# Tuning a minibinder against an actinomycete HD/PDEase domain

An arginine on one of the target's helices, with a phenylalanine beside it, marks the site where a 91-residue helical minibinder meets an HD/PDEase domain-containing protein from Actinomycetes. Every complex described here is a model, and every binding outcome is a prediction drawn from such models.

Target sequence: MKDTTAAHTAPAQTPQAQVTTARASRSPLTTPVTPGTTTRDAAAAHPAADGVDSAAEGVDSEGLHRRHAPSAAAFDLVFTHCRIVGDVAAALLAAGAAPRADRELLRAGALLHDIGVYRLYDATGRLDHAQYLRHGVLGHALLAAEGLPESLCRFCSCHTGVGLTREDIEVGGLPIPPADYLAETVEERLVMYADKFHSKSHPGSFLTVDAYRAHVRRFGAAKVRGFDALVAEFGVPDLARLATARGMTIVTG

Starting binder: MKKRILRRLLVLFEENKGKESGFSEEEREKVLEVLEELKKLSEEEQQEVFEEFAEKVVAEVGIFLMKILRAVKDPENKRIILAFLGRLYGI

Predicted starting complex, target first:
């Protein structure tokens, strides 16, 4: 299984250093890329009074990606992946999965879940795979700095694999703060699950349920059981229909 | 060189398969020797060794890599293993 994500090395050179001050532009004040409709920074908005309003209302997910991507190539790779994950989740919803899910929250979560990958490009424009495990917490922090609510930020930090426990991190010596990074809501679980059918390493293809199950065996029986629980909860997406609609192929295990 | 490194990784995996404890002192020294050989390869060649190793070790290769990560102290050695793990988690 060859990781070709590095083949999408961003053409950016040193301009990425300027990206590190994207937070400084937040002070300004200028309403930069908002196309005449004000993007709601208040997507970090107050909790809905009776829980019917989505914390994701008015969030400009594509704009957030464009602001933080270090290059056009990085944007195309990462945002397309996130859109495909959103399409997989939507197909599962259409088939009857998660009938009480907040659809706006789910869509925004899918579109934003991998935004932290933009923080892993090095000065030569290559994705630093040695730091890849940090993309979830980096995305969480990135969205928090944009003022988005915790409920959106968690889609980033709590989607890796089938979840990472404090024990996984401590026993494995993994380079992220020791804590549980576990999906808690149906929306978080569904985005994490949908994410398993498409990889930035092979952007033109879907992985089947069986292909991902074979892969997750590399992390032990408990992780396989966690994945199979997600399959039982959400069902199998109609990848054939999605692949036809997008001109993609399907990789079986 | 890549084939020899791969063979050594496979032997280390098989000797550690099913063990709950960390590496013995002798096992750790073998791990460090393999890492010194890996350092002689380019990053692309390291990736190729990893890919073939992960294909031949169907179950628990991620767990094994985490044991190695815990056993090494040198930042360059850690970085090699973290790149392997990052590629696994990125699938």
């Amino acid at each position: 299984m060859k990781d070709t994500t590095a083949a999408h090395t961003a053409p950016a050179q040193t301009p990425q250093a300027q990206v590190t001050t994207a937070r400084a532009s937040r002070s300004p004040l200028t309403t930069p890329v908002t196309p005449g409709t004000t993007t709601r920074d208040a997507a970090a908005a107050h909790p809905a009074a009776d829980g019917v309003d989505s914390a994701a209302e008015g969030v400009d997910s594509e704009g957030l990606h464009r602001r933080h991507a270090p290059s056009a190539a990085a944007f195309d790779l990462v945002f397309t992946h996130c859109r495909i994950v959103g399409d997989v989740a939507a197909a599962l919803l259409a088939a009857g999965a998660a009938p009480r899910a907040d659809r706006e929250l789910l869509r925004a979560g899918a579109l934003l879940h991998d935004i932290g990958v933009y923080r892993l490009y090095d000065a030569t424009g290559r994705l630093d795979h040695a730091q890849y495990l940090r993309h979830g917490v980096l995305g969480h922090a990135l969205l928090a700095a944009e003022g988005l609510p915790e409920s959106l930020c968690r889609f980033c930090s709590c989607h890796t694999g089938v979840g990472l426990t404090r024990e996984d991190i401590e026993v494995g010596g993994l380079p992220i703060p020791p804590a549980d990074y576990l999906a808690e809501t149906v929306e978080e679980r569904l985005v994490m699950y949908a994410d398993k059918f498409h990889s930035k390493s092979h952007p033109g293809s879907f992985l089947t349920v069986d292909a991902y199950r074979a892969h997750v065996r590399r992390f032990g029986a408990a992780k396989v059981r966690g994945f199979d629980a997600l399959v039982a909860e959400f069902g199998v997406p109609d990848l054939a229909r999605l692949a036809t609609a997008r001109g993609m192929t399907i990789v079986t295990g | 060189m890549k084939k020899r490194i791969l063979r050594r990784l496979l032997v280390l995996f098989e000797e550690n398969k099913g063990k709950e404890s960390g590496f013995s002192e002798e096992e750790r020294e073998k791990v460090l020797e393999v890492l010194e050989e890996l350092k002689k390869l380019s990053e692309e060649e390291q990736q190729e060794v990893f890919e073939e190793f992960a294909e031949k070790v169907v179950a628990e290769v991620g767990i094994f890599l985490m044991k190695i990560l815990r056993a090494v102290k040198d930042p360059e050695n850690k970085r090699i293993i973290l790149a392997f793990l990052g590629r696994l988690y990125g699938i």

The arginine is target Arg218, and its neighbor is Phe219. Each trial mutates the binder and compares the result with the parent, the best design so far.

## Trial 1: Position 63

Changing isoleucine 63 to valine is expected to leave affinity about the same. Both side chains rest on target Phe219 from binder helix 4, so the extra carbon of isoleucine seems dispensable. The pose shifts and Val63 forms a backbone hydrogen bond with target Arg218, but the parent stays.

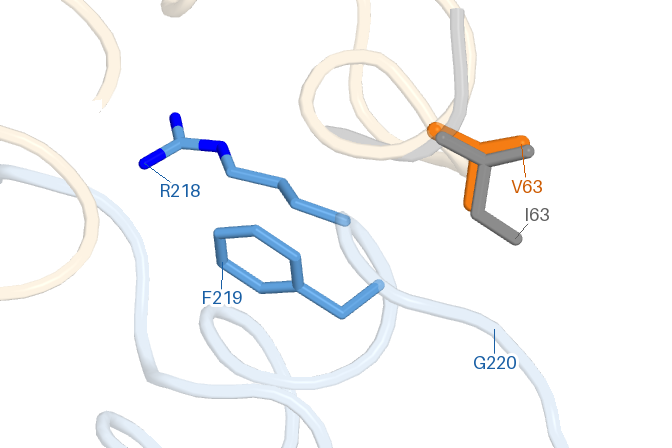
Isoleucine 63 to valine near target Arg218 and Phe219, with the old side chain gray, the new one orange and target residues blue. The close-ups each come from a single predicted structure, whose polar contacts are dashed; only those that persist from model to model count as bonds in the text.

## Trial 2: Positions 51 and 59

Together, glutamate 51 to arginine and alanine 59 to valine make no appreciable difference to predicted affinity. Glu51, in helix 3, lies against target Lys2, whereas arginine finds no stable partner. Loop position 59 only grazes target Arg217 and Arg218 with either side chain. Neither mutation is kept.

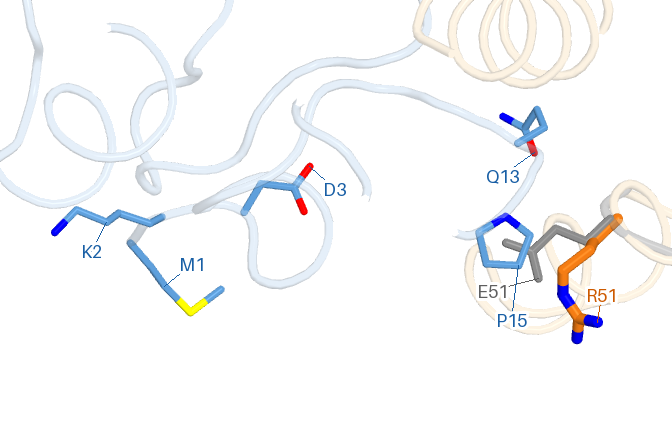
Glutamate 51 to arginine near target Met1, Lys2 and Asp3.

## Trial 3: Position 88

Mutating leucine 88 to phenylalanine is expected to reduce affinity. This helix 5 position keeps its backbone hydrogen bond to target His215, and the ring extends its packing from Phe219 to His215 and Arg218. However, binder Ala54 and Gly90 lose their backbone hydrogen bonds to target Arg218 and Ser199, respectively. The added bulk may unsettle the surrounding fit, and leucine stays.

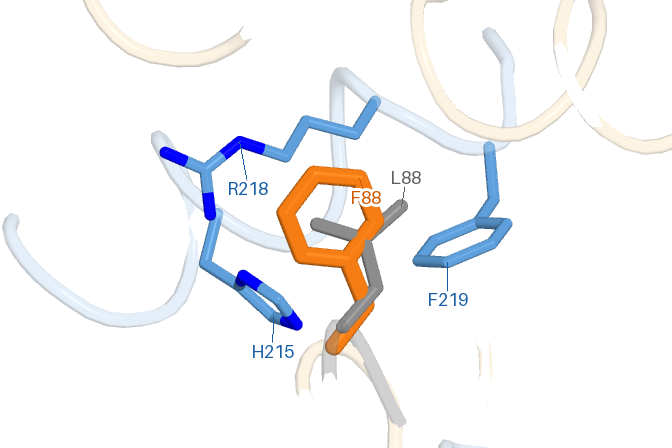
Leucine 88 to phenylalanine near target His215, Arg218 and Phe219.

## Trial 4: Positions 51 and 90

With glutamate 51 to leucine and glycine 90 to asparagine, affinity is expected to hold steady. Leu51 gives up the contact with target Lys2. At the end of helix 5, Asn90 retains the backbone bond to target Ser199 and adds hydrogen bonds to His129, Tyr132 and Ser201. These bring no net gain, perhaps because polar groups must shed water to form them. The parent is retained.

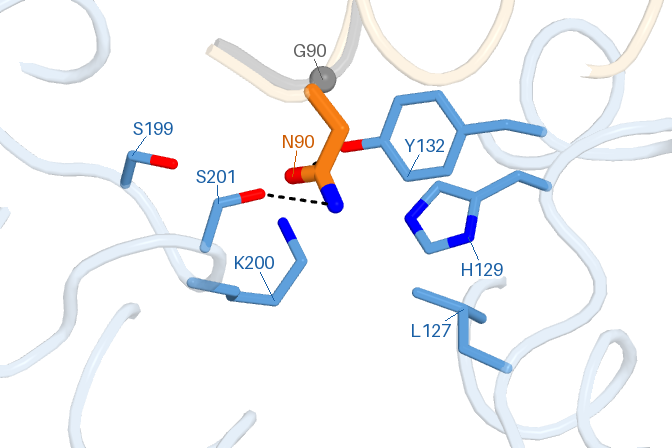
Glycine 90 to asparagine near target His129, Tyr132, Ser199 and Ser201.

## Trial 5: Positions 61 and 86

The combination of valine 61 to alanine and glycine 86 to lysine is expected to reduce affinity sharply. In the parent, Val61 lies against target Arg218 and bonds to its backbone, while Gly86 skims target His129 and Tyr132. Alanine offers less packing surface, and lysine may crowd its neighbors. The variant cannot be placed reliably, so the cause is uncertain, and both mutations are dropped.

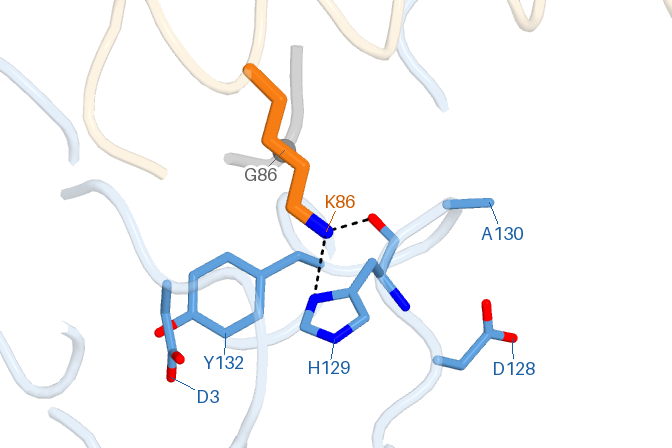
Glycine 86 to lysine near target Asp128, His129 and Tyr132.

## Trial 6: Positions 70 and 82

Arginine 70 to tyrosine, paired with leucine 82 to alanine, is expected to reduce affinity greatly. The parent's Arg70 hydrogen bonds to the backbone of target Glu170 and Val171, and its Leu82 covers target Ala130 and Pro175. Tyrosine lacks arginine's array of donors, and alanine lacks leucine's reach. No dependable binding mode emerges to show which matters more, and the pair is discarded.

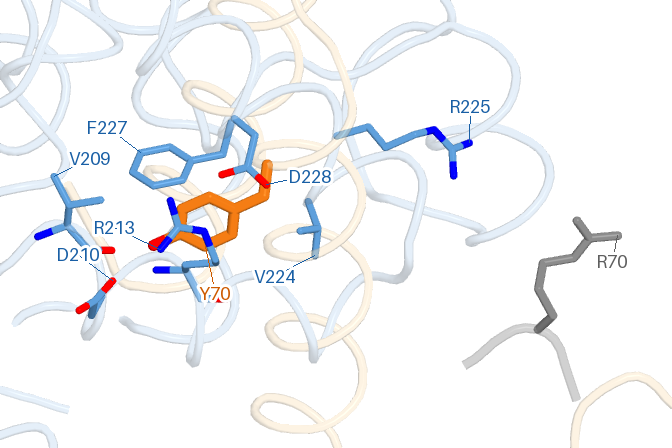
Arginine 70 to tyrosine, with the variant superimposed on the parent's pose and target Asp210, Arg213 and Arg225 among the residues drawn.

## Trial 7: Position 66

Replacing methionine 66 with asparagine is expected to reduce affinity. From helix 4, methionine spans target Gly172, Leu174 and Phe219, but asparagine reaches only Gly172. The salt bridge from binder Arg79 to target Asp128 also disappears. This greasy patch appears to suit a long, nonpolar side chain, and methionine remains.

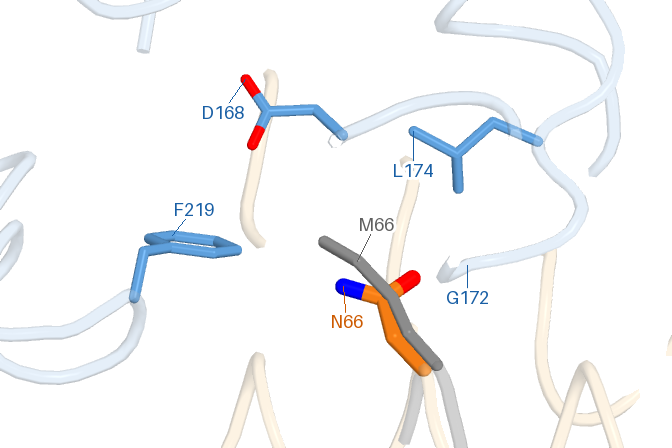
Methionine 66 to asparagine near target Gly172, Leu174 and Phe219.

## Trial 8: Position 83

Alanine 83 to serine is expected to be neutral for affinity. Either small side chain sits against target Ala130 from helix 5, and the hydroxyl gains no hydrogen bond to the target. The parent keeps alanine.

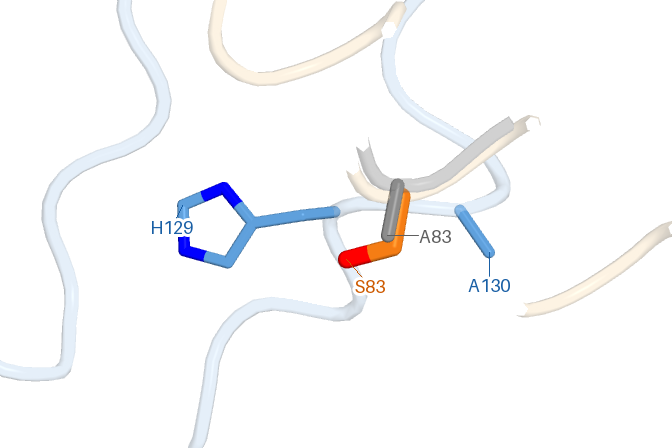
Alanine 83 to serine near target His129 and Ala130.

## Trial 9: Position 69

Predicted affinity hardly moves when leucine 69 changes to methionine. From helix 4, both only brush the target loop around Gly172 and Gly173, so one nonpolar chain seems as good as the other. Binder Arg70 loses some of its hold on target Val171 and Gly172, and the mutation is not kept.

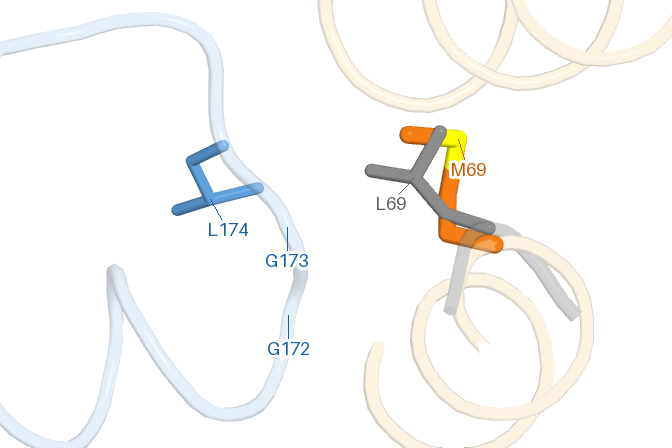
Leucine 69 to methionine near target Gly172, Gly173 and Leu174.

## Trial 10: Positions 51 and 60

Glutamate 51 to glutamine with glutamate 60 to leucine is expected to reduce affinity severely. The parent's loop residue Glu60 makes backbone hydrogen bonds with target Arg217 and Arg218, while the variant has no trustworthy pose. Leucine could form those same bonds, so the contacts do not explain the drop. Earlier tolerance at position 51 casts suspicion on position 60, though removing two negative charges together may also matter. Both glutamates stay.

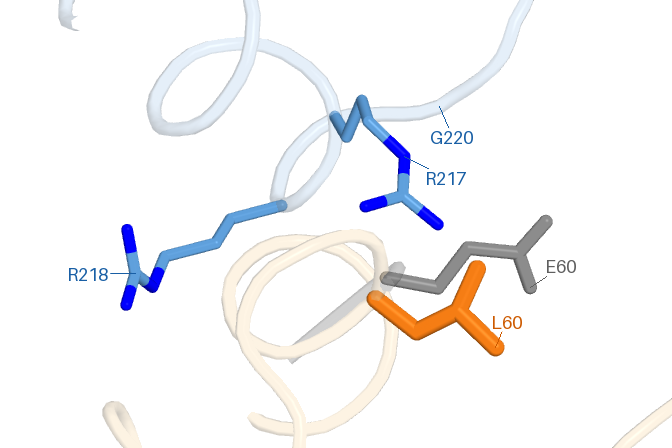
Glutamate 60 to leucine near target Arg217 and Arg218, with the variant superimposed on the parent's pose.

## Trial 11: Positions 69 and 89

Making both leucine 69 to isoleucine and tyrosine 89 to arginine is expected to reduce affinity. Ile69 settles against target Gly173. Tyr89, in helix 5, nestles among target Leu133, Thr160, Leu164 and Phe219, whereas arginine retains only Phe219. A charge in this largely nonpolar pocket is the likelier cause, although the mutations are not separated. Neither is carried forward.

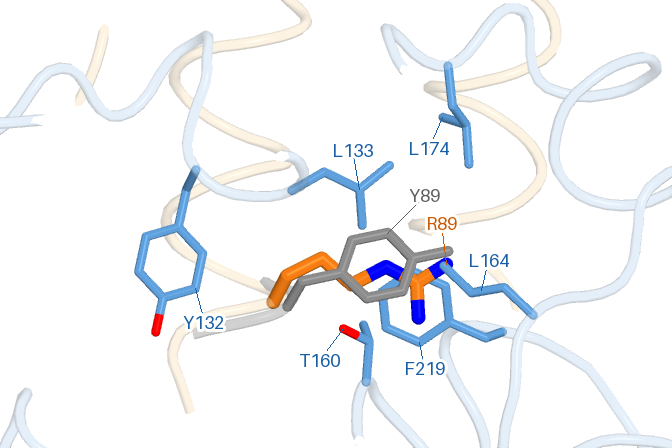
Tyrosine 89 to arginine near target Leu133, Thr160, Leu164 and Phe219.

## Trial 12: Positions 54 and 69

Alanine 54 to serine, together with leucine 69 to asparagine, is expected to enhance affinity. In helix 3, Ser54 keeps alanine's backbone hydrogen bond to target Arg218. Where leucine made only glancing contact, Asn69 hydrogen bonds to the backbone of target Gly172 and Gly173. Glycines leave their backbone accessible to an amide, which plausibly explains the gain, though serine may contribute. This variant becomes the parent.

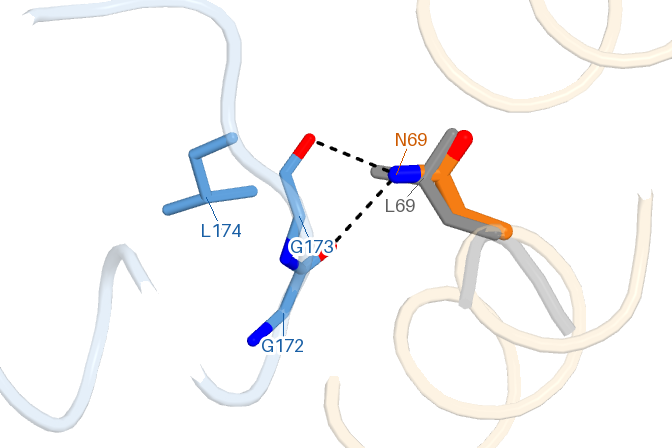
Leucine 69 to asparagine near target Gly172, Gly173 and Leu174.

## Trial 13: Position 62

Changing glycine 62 to alanine is expected to enhance affinity further. The backbone bond to target Arg218 persists, and the new methyl group meets target Phe219. Nearby, binder Ser54 now bonds to Arg218 through its side chain instead of its backbone, and binder Val58 gains contact with target Arg217. Alanine probably fills a small gap and may also steady the start of helix 4. It joins Ser54 and Asn69 in the new parent.

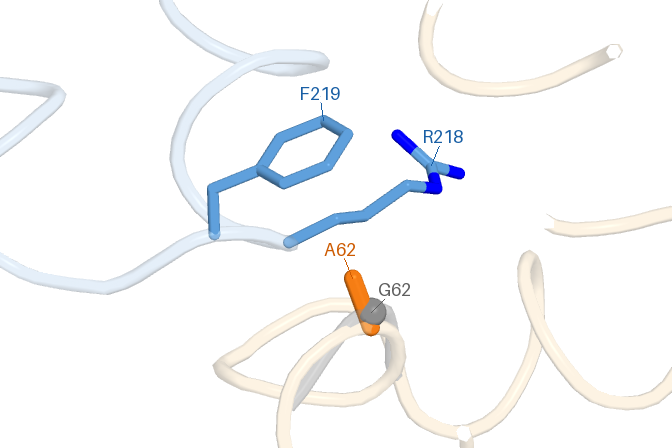
Glycine 62 to alanine near target Arg218 and Phe219.

## Trial 14: Position 89

Tyrosine 89 to phenylalanine is expected to leave affinity essentially unchanged. The ring still contacts target Leu133, Thr160, Leu164 and Phe219, suggesting that the hydroxyl contributes little. Tyrosine is retained.

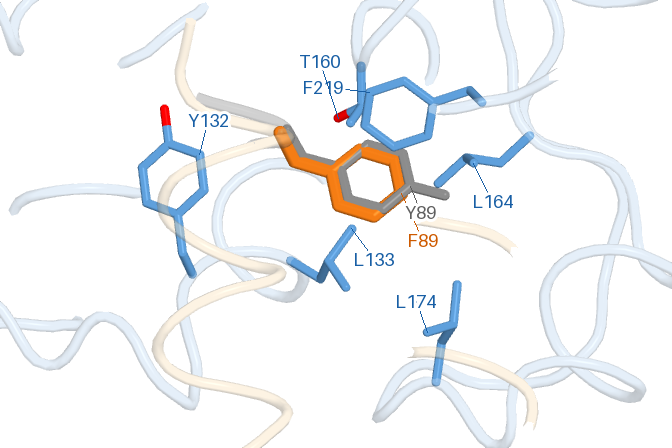
Tyrosine 89 to phenylalanine near target Leu133, Thr160, Leu164 and Phe219.

## Trial 15: Positions 82 and 89

Combining leucine 82 to histidine with tyrosine 89 to serine is expected to reduce affinity steeply. His82 keeps leucine's contact with target Ala130, adds Pro175 and hydrogen bonds to the Gly173 backbone. Ser89, however, scarcely reaches the pocket that tyrosine fills, and binder Ser54 and Val58 lose their hold on target Arg218. The vacated pocket is the more plausible cause, but histidine is not tested alone. The parent stands.

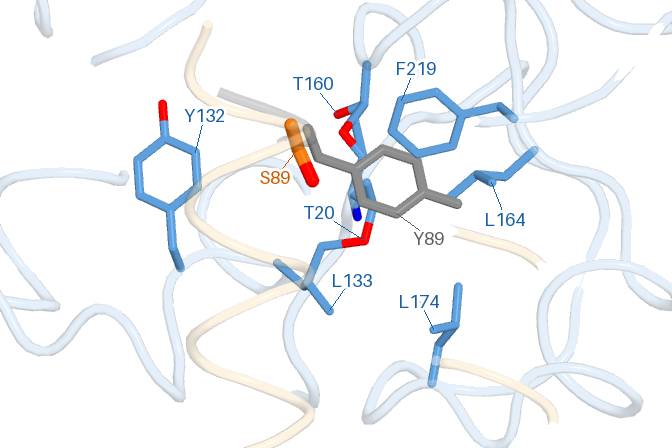
Tyrosine 89 to serine near target Tyr132, Leu133 and Phe219.

## Trial 16: Positions 43 and 66

The pairing of glutamate 43 to aspartate and methionine 66 to valine is expected to reduce affinity. Glu43, in helix 3, forms a salt bridge with target Arg126 that the shorter aspartate does not. Val66 trades methionine's contact with target Leu174 for Val171, and binder Val58 loses its packing on target Arg217 and Arg218. Either shortened side chain could be responsible, and neither is kept.

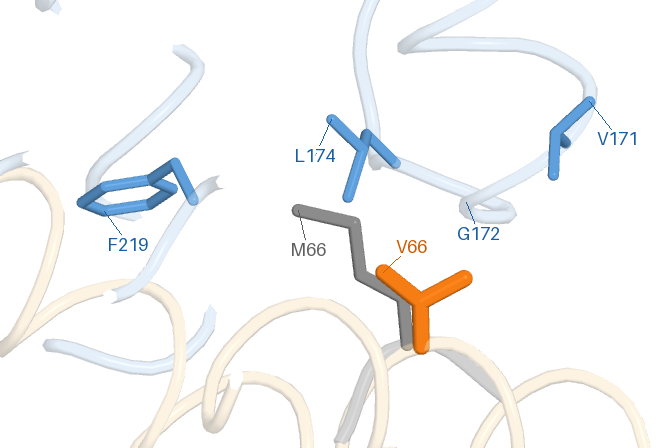
Methionine 66 to valine near target Val171, Gly172 and Leu174.

## What this target wants from a binder

The best design comes from trial 13 and carries Ser54, Ala62 and Asn69. It has a confidently modeled interface and is expected to bind much more strongly than the starting binder.

Final binder: MKKRILRRLLVLFEENKGKESGFSEEEREKVLEVLEELKKLSEEEQQEVFEEFSEKVVAEVAIFLMKINRAVKDPENKRIILAFLGRLYGI

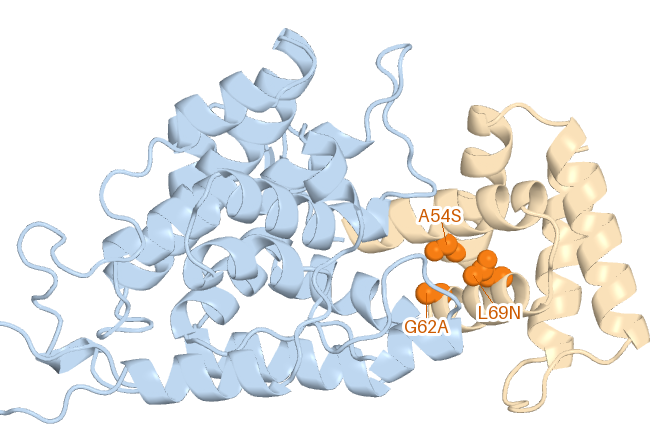
The final complex, with the target pale blue, the binder pale orange and the side chains that differ from the start as orange spheres.

The predictions favor a close nonpolar fit around target Phe219: alanine at binder position 62, isoleucine or valine at 63, leucine at 88, and tyrosine or phenylalanine at 89. Beside them, the long side chain of binder Met66 covers target Gly172 and Leu174.

Polar contacts frame this core. Binder residues 60 to 62 pair with the backbone of target Arg217 and Arg218, while binder Asn69 and Arg70 bond to the target backbone between Glu170 and Gly173. Binder Glu43 and Arg79 form salt bridges with target Arg126 and Asp128. The preferences at positions 43, 54, 60, 61, 69 and 70 rest on paired mutations and are less certain, and Arg79 is untested.

The models disfavor shortening binder residue 66, enlarging 88 to phenylalanine and, judging from paired mutations, replacing the ring at 89 with a small or charged side chain. Extra contacts alone are not enough: the favored changes add them while preserving the aromatic anchor and the backbone pairing at target Arg218.